User: I have a nanobody design against a YtkA-like domain-containing protein from Chloroflexota.

Target: MQVDFAFICDYADASNKINALGIGFDTIMAQKAPVKHPSFFLVIQMRATIVEAGEKNFEVHLIDDDGREIVPSLKGKINIPRPPAGTENTGRIAMRYDNIEFPNFGSYSIHIVVEGHEMVRIPLRVAQAPGPVTQ

Starting nanobody: QVQLQESGGGLVQSGGSLRLSCAASRNGVSINPNGWYRQAPGNQRELVASITSDGSTNYVDSVKGRFTISRDIAENTVYLQMNSLNPEDTAVYYCKGGYSNDWVTLEYWGKGTQVTVSS

This is the structural model for those sequences.
């Protein structure tokens, strides 16, 4: 099983194909920690063979650089349908993260895990913005 | 883990009313509470009411006309207004929620809130 692409963005929807706005979202700037961010979206397209069809355990974790979860993890199941033609199928997922509080400036990462195997690691940085410049 | 929190249960006399609330964790991956189930002692957990993403509602026949499920999207909260309660409504009421699209289906359950209807 393989990831075709994965990213975070400002808005996404995967009701049919993926619609995504603000791809390249990798840094949150703020004057002061803790930093609250109202929302962002996680997008992934995965590719699976006919042998890999069926139900799989699926997890999403947002952690700091010490490996601490800063919000509750998502743990659930995905159902990968059998390919309608040929030997492979793709699945597209768009999920919203809400009301994230980042306790400190620093490095964070989002991990997507399927059947205990890490498929994706998406880095996210929270950095201190410069104060207003007064001349 | 993502959590659902029920409130509003308690003791009420027959014919009375209660309003249950269920709020999802306000941080992390967004989940939506979408239904109420109940379990009386010695019985299996049964659906009471559900609400879909487009606002369509479903009820078990025994509560139709007496119970109303509703949702506050902004607060990510689902409610169950229970009117004309009778002793047969006595149960632990569980909130159910989750996230679902083409590939991902997750179900989360609250811890439950006791509703006791005295005669």
């Amino acid at each position: 099983m393989q990831v075709d692409f994965a990213f975070i963005c400002d808005y996404a929807d995967a009701s049919n194909k993926i619609n995504a706005l603000g791809i390249g979202f990798d840094t949150i700037m703020a004057q002061k920690a803790p930093v609250k961010h109202p929302s962002f979206f996680l997008v992934i397209q995965m590719r699976a063979t006919i042998v890999e069809a069926g139900e799989k355990n699926f997890e999403v974790h947002l952690i700091d650089d010490d490996g601490r979860e800063i919000v509750p993890s998502l743990k659930g199941k995905i159902n990968i349908p059998r390919p309608p033609a040929g030997t492979e199928n793709t699945g597209r997922i768009a999920m919203r993260y809400d009301n994230i509080e980042f306790p400190n400036f620093g490095s964070y990462s989002i991990h997507i895990v399927v059947e205990g195997h890490e498929m994706v690691r998406i880095p996210l940085r929270v950095a201190q913005a410069p104060g207003p410049v007064t001349q | 883990q993502v959590q659902l929190q029920e409130s509003g249960g308690g003791l009420v006399q027959s014919g009375g009313s209660l309003r249950l609330s269920c709020a999802a964790s306000r941080n992390g991956v967004s989940i939506n509470p979408n239904g109420w189930y109940r379990q009386a002692p010695g019985n299996q957990r049964e659906l009471v009411a559900s609400i879909t993403s487009d606002g369509s509602t479903n009820y078990v026949d025994s509560v139709k006309g007496r119970f109303t499920i509703s949702r506050d999207i902004a607060e990510n909260t689902v409610y169950l207004q229970m009117n004309s309660l009778n002793p047969e409504d006595t149960a632990v009421y569980y909130c159910k929620g989750g996230y679902s699209n083409d590939w991902v289906t997750l179900e989360y359950w609250g811890k439950g809130t006791q509703v006791t209807v005295s005669s």

How does it sit?

Expert: Its CDR1 loop runs along target residues 95 to 99, with backbone hydrogen bonds to Arg96, Asp98 and Asn99. CDR3 lays hydrophobic side chains against target Met46, Leu74, Ile78 and Ile93. Numbering is sequential along each chain, not by an antibody scheme. All structures and binding outcomes here are computed, not measured. Each mutant is compared with the template, the best design so far.

User: What does Tyr99 to Val do in the binder?

Expert: Tyr99 rests on target Ala94 and hydrogen-bonds to its backbone. Predicted binding is about the same, so the template stays. Valine only grazes target residues 93 to 95, suggesting those tyrosine contacts contribute little.

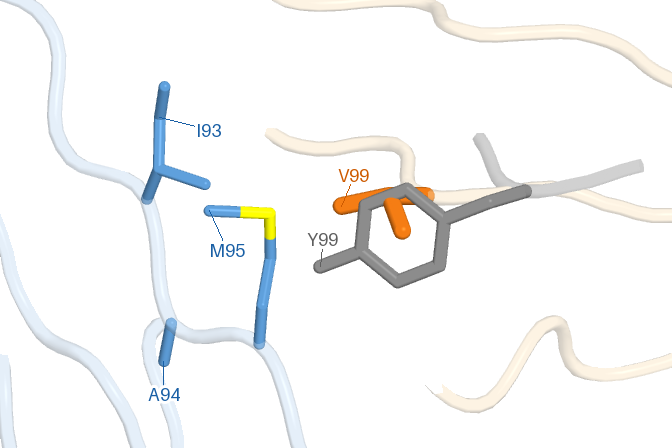
Tyr99 to Val near Ile93, Ala94 and Met95, with the old side chain gray, the new one orange and target residues blue. Only one of the repeated predictions is pictured each time, with dashes for its possible hydrogen bonds; the text follows the consensus of the predictions, so the two can differ.

User: And Val104 to Met?

Expert: Val104 lies against target Ile78 and Ile93. The modelled interaction holds steady. Methionine also reaches target Met46 and Gly91, but the extra reach earns it no place in the template.

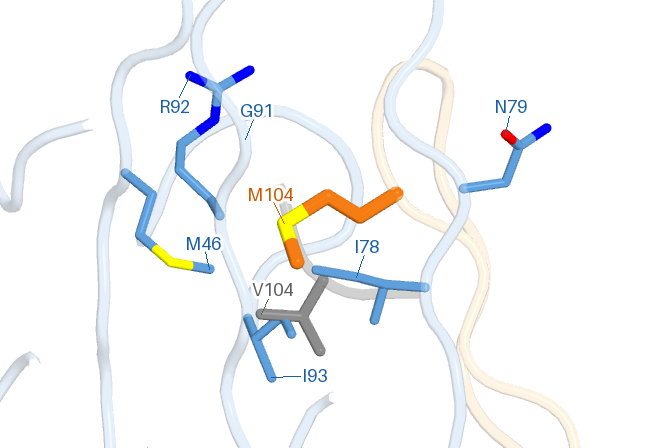
Val104 to Met among target Met46, Ile78 and Ile93, with the old binder laid onto the new pose.

User: How about Thr105 to Glu?

Expert: Thr105 just brushes target Lys77. The mutant is a comparable predicted binder and is set aside. Glu105 bonds to Lys77 backbone to backbone, which needs no particular side chain.

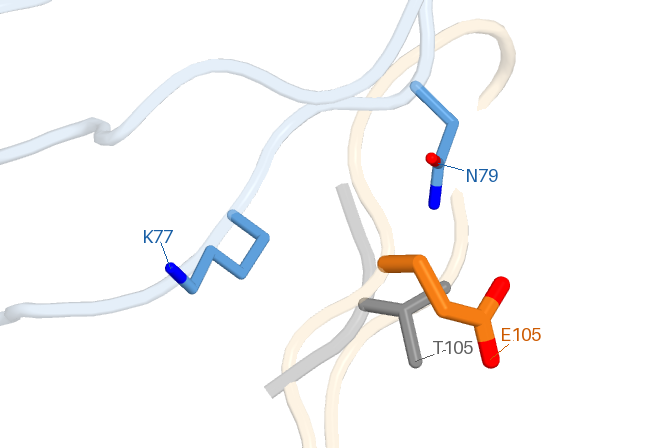
Thr105 to Glu beside target Lys77 and Asn79.

User: What about Arg26 to Phe together with Asn101 to Glu?

Expert: Arg26 hydrogen-bonds through its backbone to target Asn99, while Asn101 skims target Arg92 and Ile93. The pair leaves predicted binding level, and neither is kept. Phe26 loses its bond, while Glu101 meets target Ile93 and bonds to the Ala94 backbone, so the effects may offset.

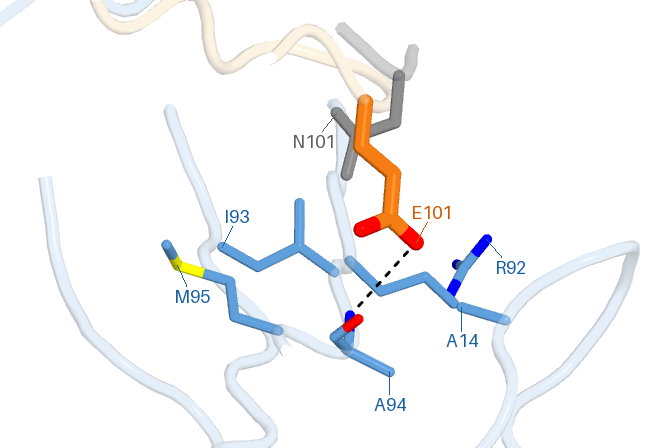
Asn101 to Glu near target Arg92, Ile93 and Ala94.

User: And Val29 to Pro?

Expert: Val29 nestles among target Leu74, Met95 and Tyr97. The modelled interaction gets stronger, and this mutant becomes the template. Proline touches the same residues, and binder Ile31 now reaches Leu74. Its ring may hold CDR1 in a shape suited to this hydrophobic patch.

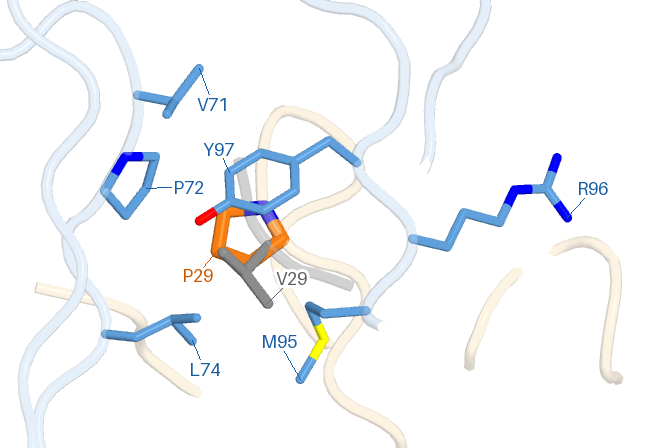
Val29 to Pro against target Leu74, Met95 and Tyr97.

User: What happens with Pro29 to Phe?

Expert: Pro29 occupies that patch of target Leu74, Met95 and Tyr97. The mutant is predicted to bind more weakly, so proline stays. Phenylalanine extends to target Val60, but binder Ile31 leaves Leu74. Added bulk and lost rigidity probably unsettle the loop.

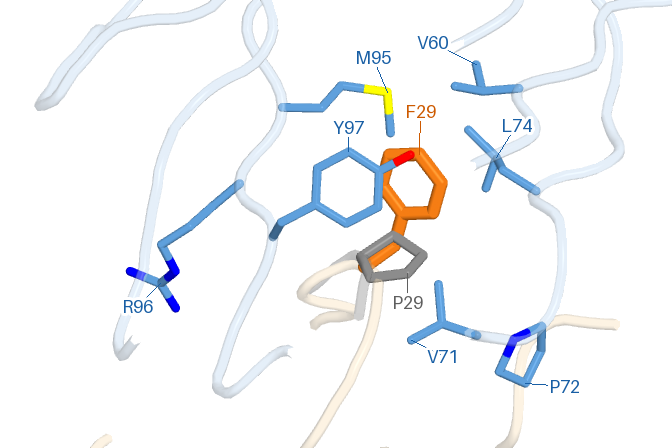
Pro29 to Phe near target Val60, Leu74 and Tyr97.

User: And Asn27 to His?

Expert: Asn27 leans on target Asn99. Predicted binding hardly moves, and the template stands. Histidine keeps that contact and adds a hydrogen bond to the Asn99 backbone, perhaps worth little where water can compete.

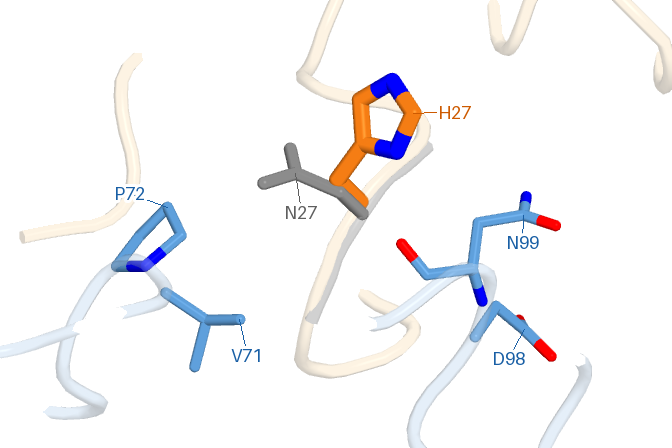
Asn27 to His beside target Asp98 and Asn99.

User: How does Val104 to Trp fare?

Expert: In this template, Val104 touches target Phe58, Ile78 and Ile93. The mutant is predicted to bind about as well and is not adopted. Tryptophan adds target Met46, Gly91 and Arg92, but CDR1 loses contacts with target Met95 and Leu74, possibly cancelling the gain.

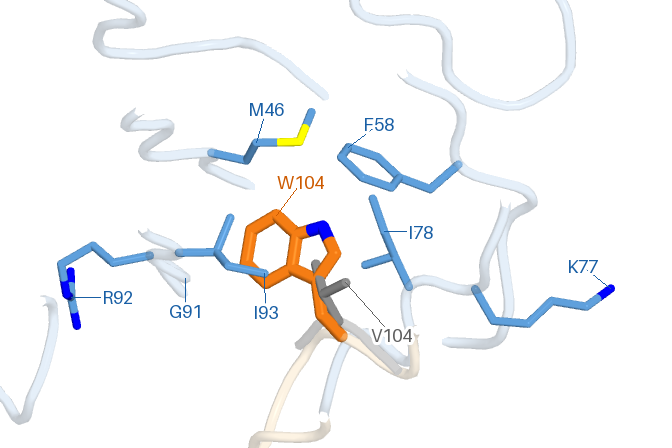
Val104 to Trp among target Met46, Phe58, Ile78 and Ile93.

User: And Asp102 to Trp?

Expert: Asp102 sits on target Gly91 and hydrogen-bonds to the Arg92 backbone. The modelled interaction is essentially unchanged, so aspartate remains. Tryptophan only grazes target Pro81, and binder Trp103 loses its bond to target Asn79. New packing elsewhere, including binder Val2 on target Leu74, may compensate.

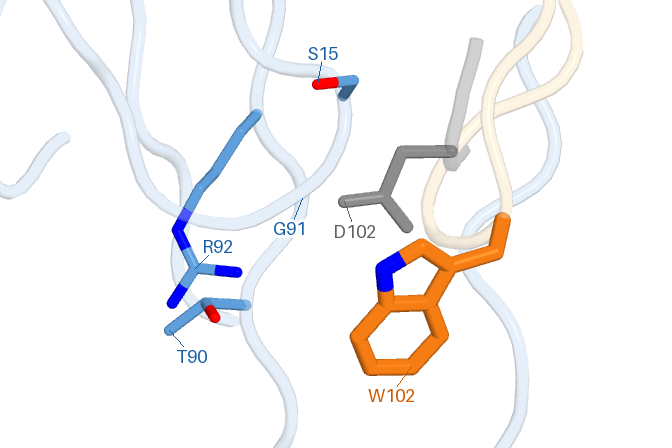
Asp102 to Trp near target Gly91 and Arg92.

User: What does Gly28 to Lys do?

Expert: Gly28 shares a backbone hydrogen bond with target Asp98. The mutant is a far poorer predicted binder and is dropped. It has no reliable pose from which to read contacts. Plausibly, this close backbone approach needs glycine's small size or unusual flexibility.

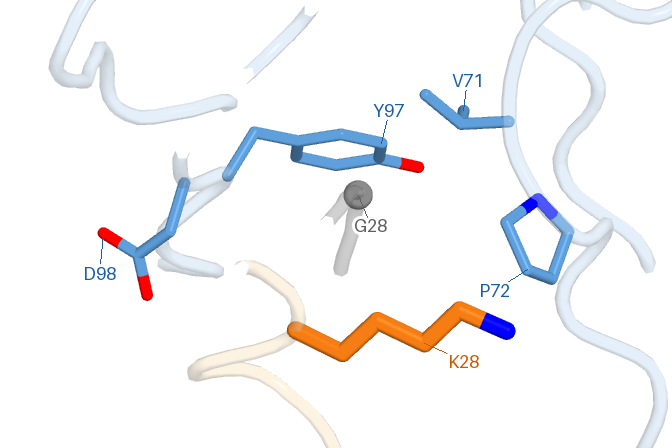
Gly28 to Lys near target Tyr97 and Asp98, with the mutant laid onto the template's pose.

User: And Pro29 to Tyr?

Expert: Pro29 contacts target Leu74, Met95 and Tyr97. Predicted binding is much weaker, so the template holds. Tyrosine hydrogen-bonds to target Tyr97 and the Val60 and His61 backbones, but leaves Met95. Fitting a large, polar-tipped ring here may cost more than those bonds return.

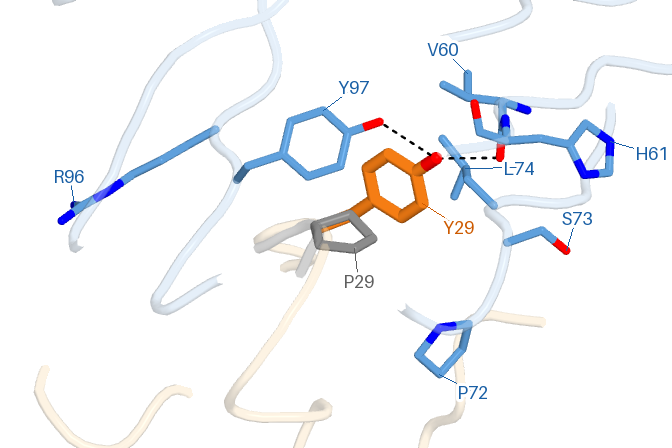
Pro29 to Tyr near target Val60, His61 and Tyr97.

User: What about Ser30 to Arg with Asn101 to Tyr?

Expert: Ser30 lies against target Arg96, their backbones hydrogen-bonded, and Asn101 lightly touches target Ala14 and Arg92. The mutant is predicted to bind more tightly, and both substitutions enter the template. Arg30 keeps the backbone bond and forms a salt bridge with target Asp98, despite Arg96's positive charge nearby. Tyr101 covers Ala14 and Arg92 and bonds to the Ala14 backbone. Either or both could explain the gain.

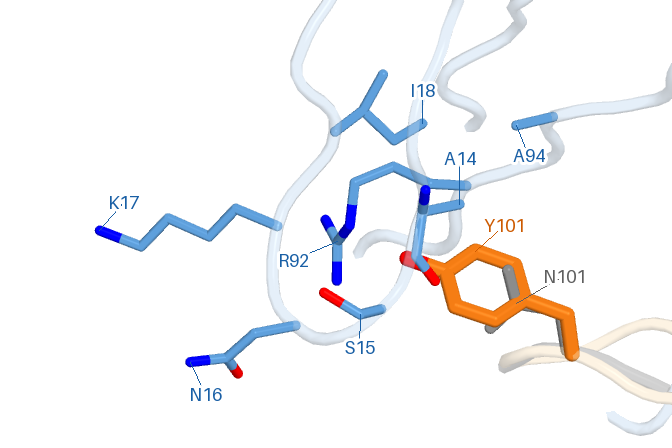
Asn101 to Tyr beside target Ala14 and Arg92.

User: What if Pro29 goes back to Val?

Expert: Pro29 now touches target Val71, Leu74, Met95 and Tyr97. The mutant is predicted to bind worse, and proline is retained. Valine keeps all but Val71. Since it is similar in size, proline's advantage probably lies in its shape and rigidity.

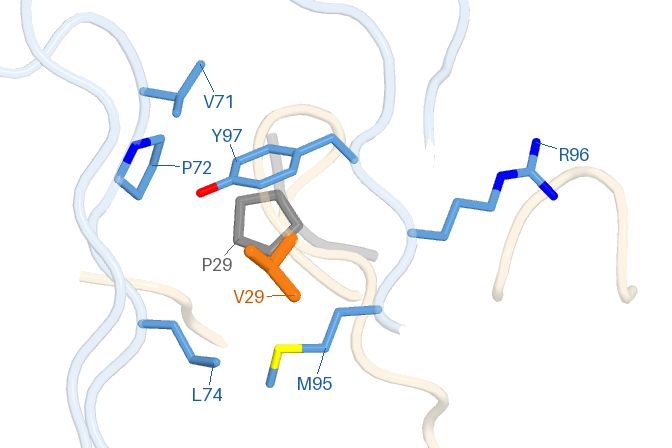
Pro29 to Val near target Val71, Leu74 and Tyr97.

User: And Val104 to Phe?

Expert: Val104 still meets target Phe58, Ile78 and Ile93. This mutant is a better predicted binder and takes over as the template. Phenylalanine adds target Met46 and Arg92, while binder Trp103 gains Ile78 and Leu106 gains Phe58. Its ring may fill this hydrophobic site more snugly than flexible methionine or larger tryptophan. Those were tried on earlier templates, though, and the contacts alone don't explain the difference.

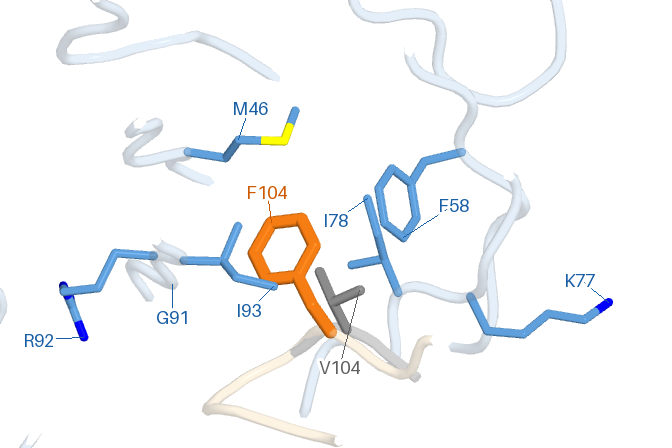
Val104 to Phe among target Met46, Phe58, Ile78 and Ile93.

User: How about Leu106 to Gln?

Expert: Leu106 rests against target Phe58 and Leu74. The modelled interaction gets weaker, so leucine stays. Glutamine touches both, but its polar amide likely suits these greasy neighbors poorly, and binder Ile31 loses Leu74.

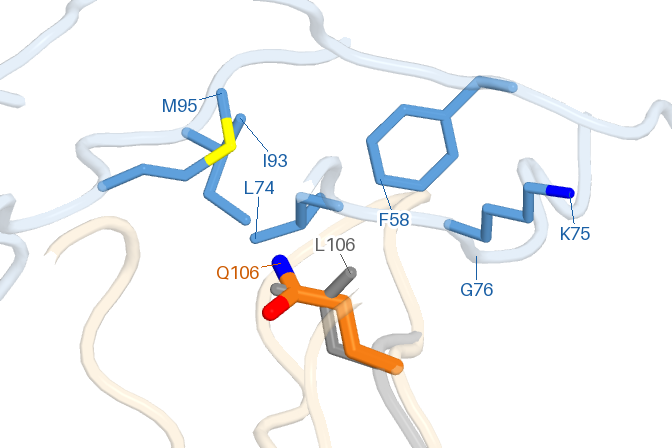
Leu106 to Gln beside target Phe58 and Leu74.

User: And Pro29 to Ile?

Expert: Here Pro29 meets target Val71, Pro72, Leu74 and Tyr97. The mutant is a poorer predicted binder and is discarded. Isoleucine trades Val71 and Pro72 for Val60 and Met95, and binder Ile31 again leaves Leu74. Hydrophobicity alone apparently cannot replace proline's ring.

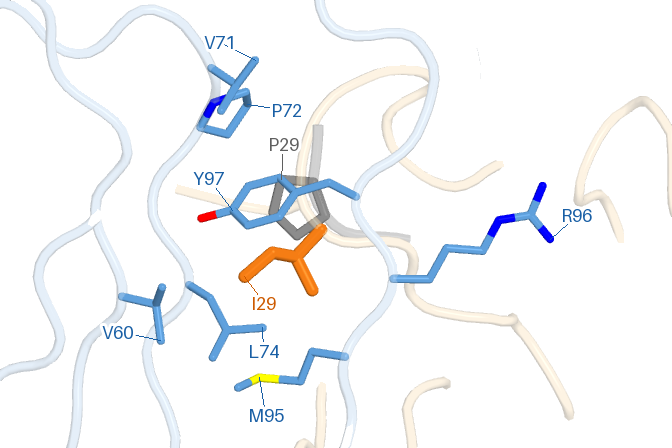
Pro29 to Ile near target Val60, Leu74 and Met95.

User: What does Gly28 to Tyr do?

Expert: Gly28 still has its backbone bond to target Asp98. The mutant is predicted to bind more weakly, so glycine remains. Tyrosine lies on target Arg96 and Asp98 and bonds to the Arg96 backbone, but the original bond disappears. So do those from binder Arg26 to target Asn99 and binder Val2 to target Ser73. A side chain here seems to push the loop out of register.

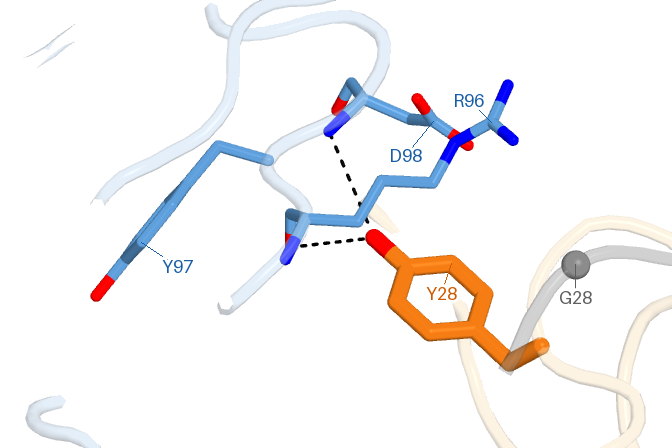
Gly28 to Tyr near target Arg96 and Asp98, with the old binder laid onto the new pose.

User: Which design comes out best overall?

Expert: The template carrying Val29 to Pro, Ser30 to Arg, Asn101 to Tyr and Val104 to Phe. It is predicted to bind far better than the start, with a confidently modelled interface.

Final nanobody: QVQLQESGGGLVQSGGSLRLSCAASRNGPRINPNGWYRQAPGNQRELVASITSDGSTNYVDSVKGRFTISRDIAENTVYLQMNSLNPEDTAVYYCKGGYSYDWFTLEYWGKGTQVTVSS

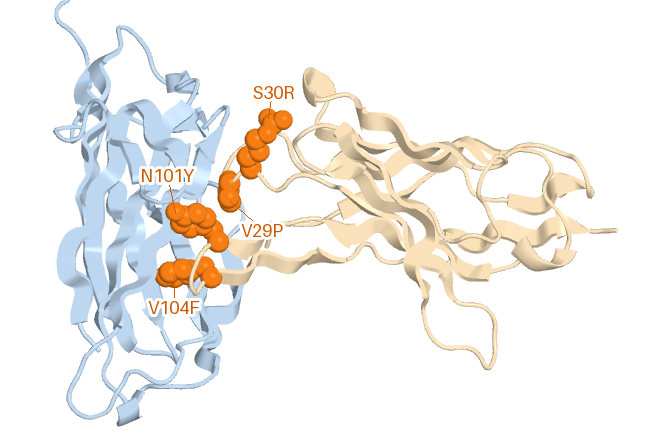
The whole final complex, target pale blue and binder pale orange, with side chains that differ from the start as orange spheres.

User: So what does this target want from a binder?

Expert: The predictions favor backbone pairing with its exposed strands, supported by well-fitted hydrophobic side chains. In CDR1, that means glycine at 28 against target Asp98 and proline at 29 by target Leu74 and Tyr97. Arg30, bridging to target Asp98, and Tyr101, over target Ala14 and Arg92, are favored as a pair.

In CDR3, they favor phenylalanine at 104 among target Met46, Phe58, Ile78 and Ile93, and leucine at 106 against target Phe58 and Leu74. Binder Trp103 packs extensively and pairs with the target Asn79 backbone, though no substitution tests it. Binder positions 27, 99, 102 and 105 each tolerate the one replacement tried.

The predictions argue against long or bulky side chains at 28, replacing proline at 29, and polar glutamine at 106. Extra contacts alone do not guarantee better predicted binding, especially when existing ones are lost to make room.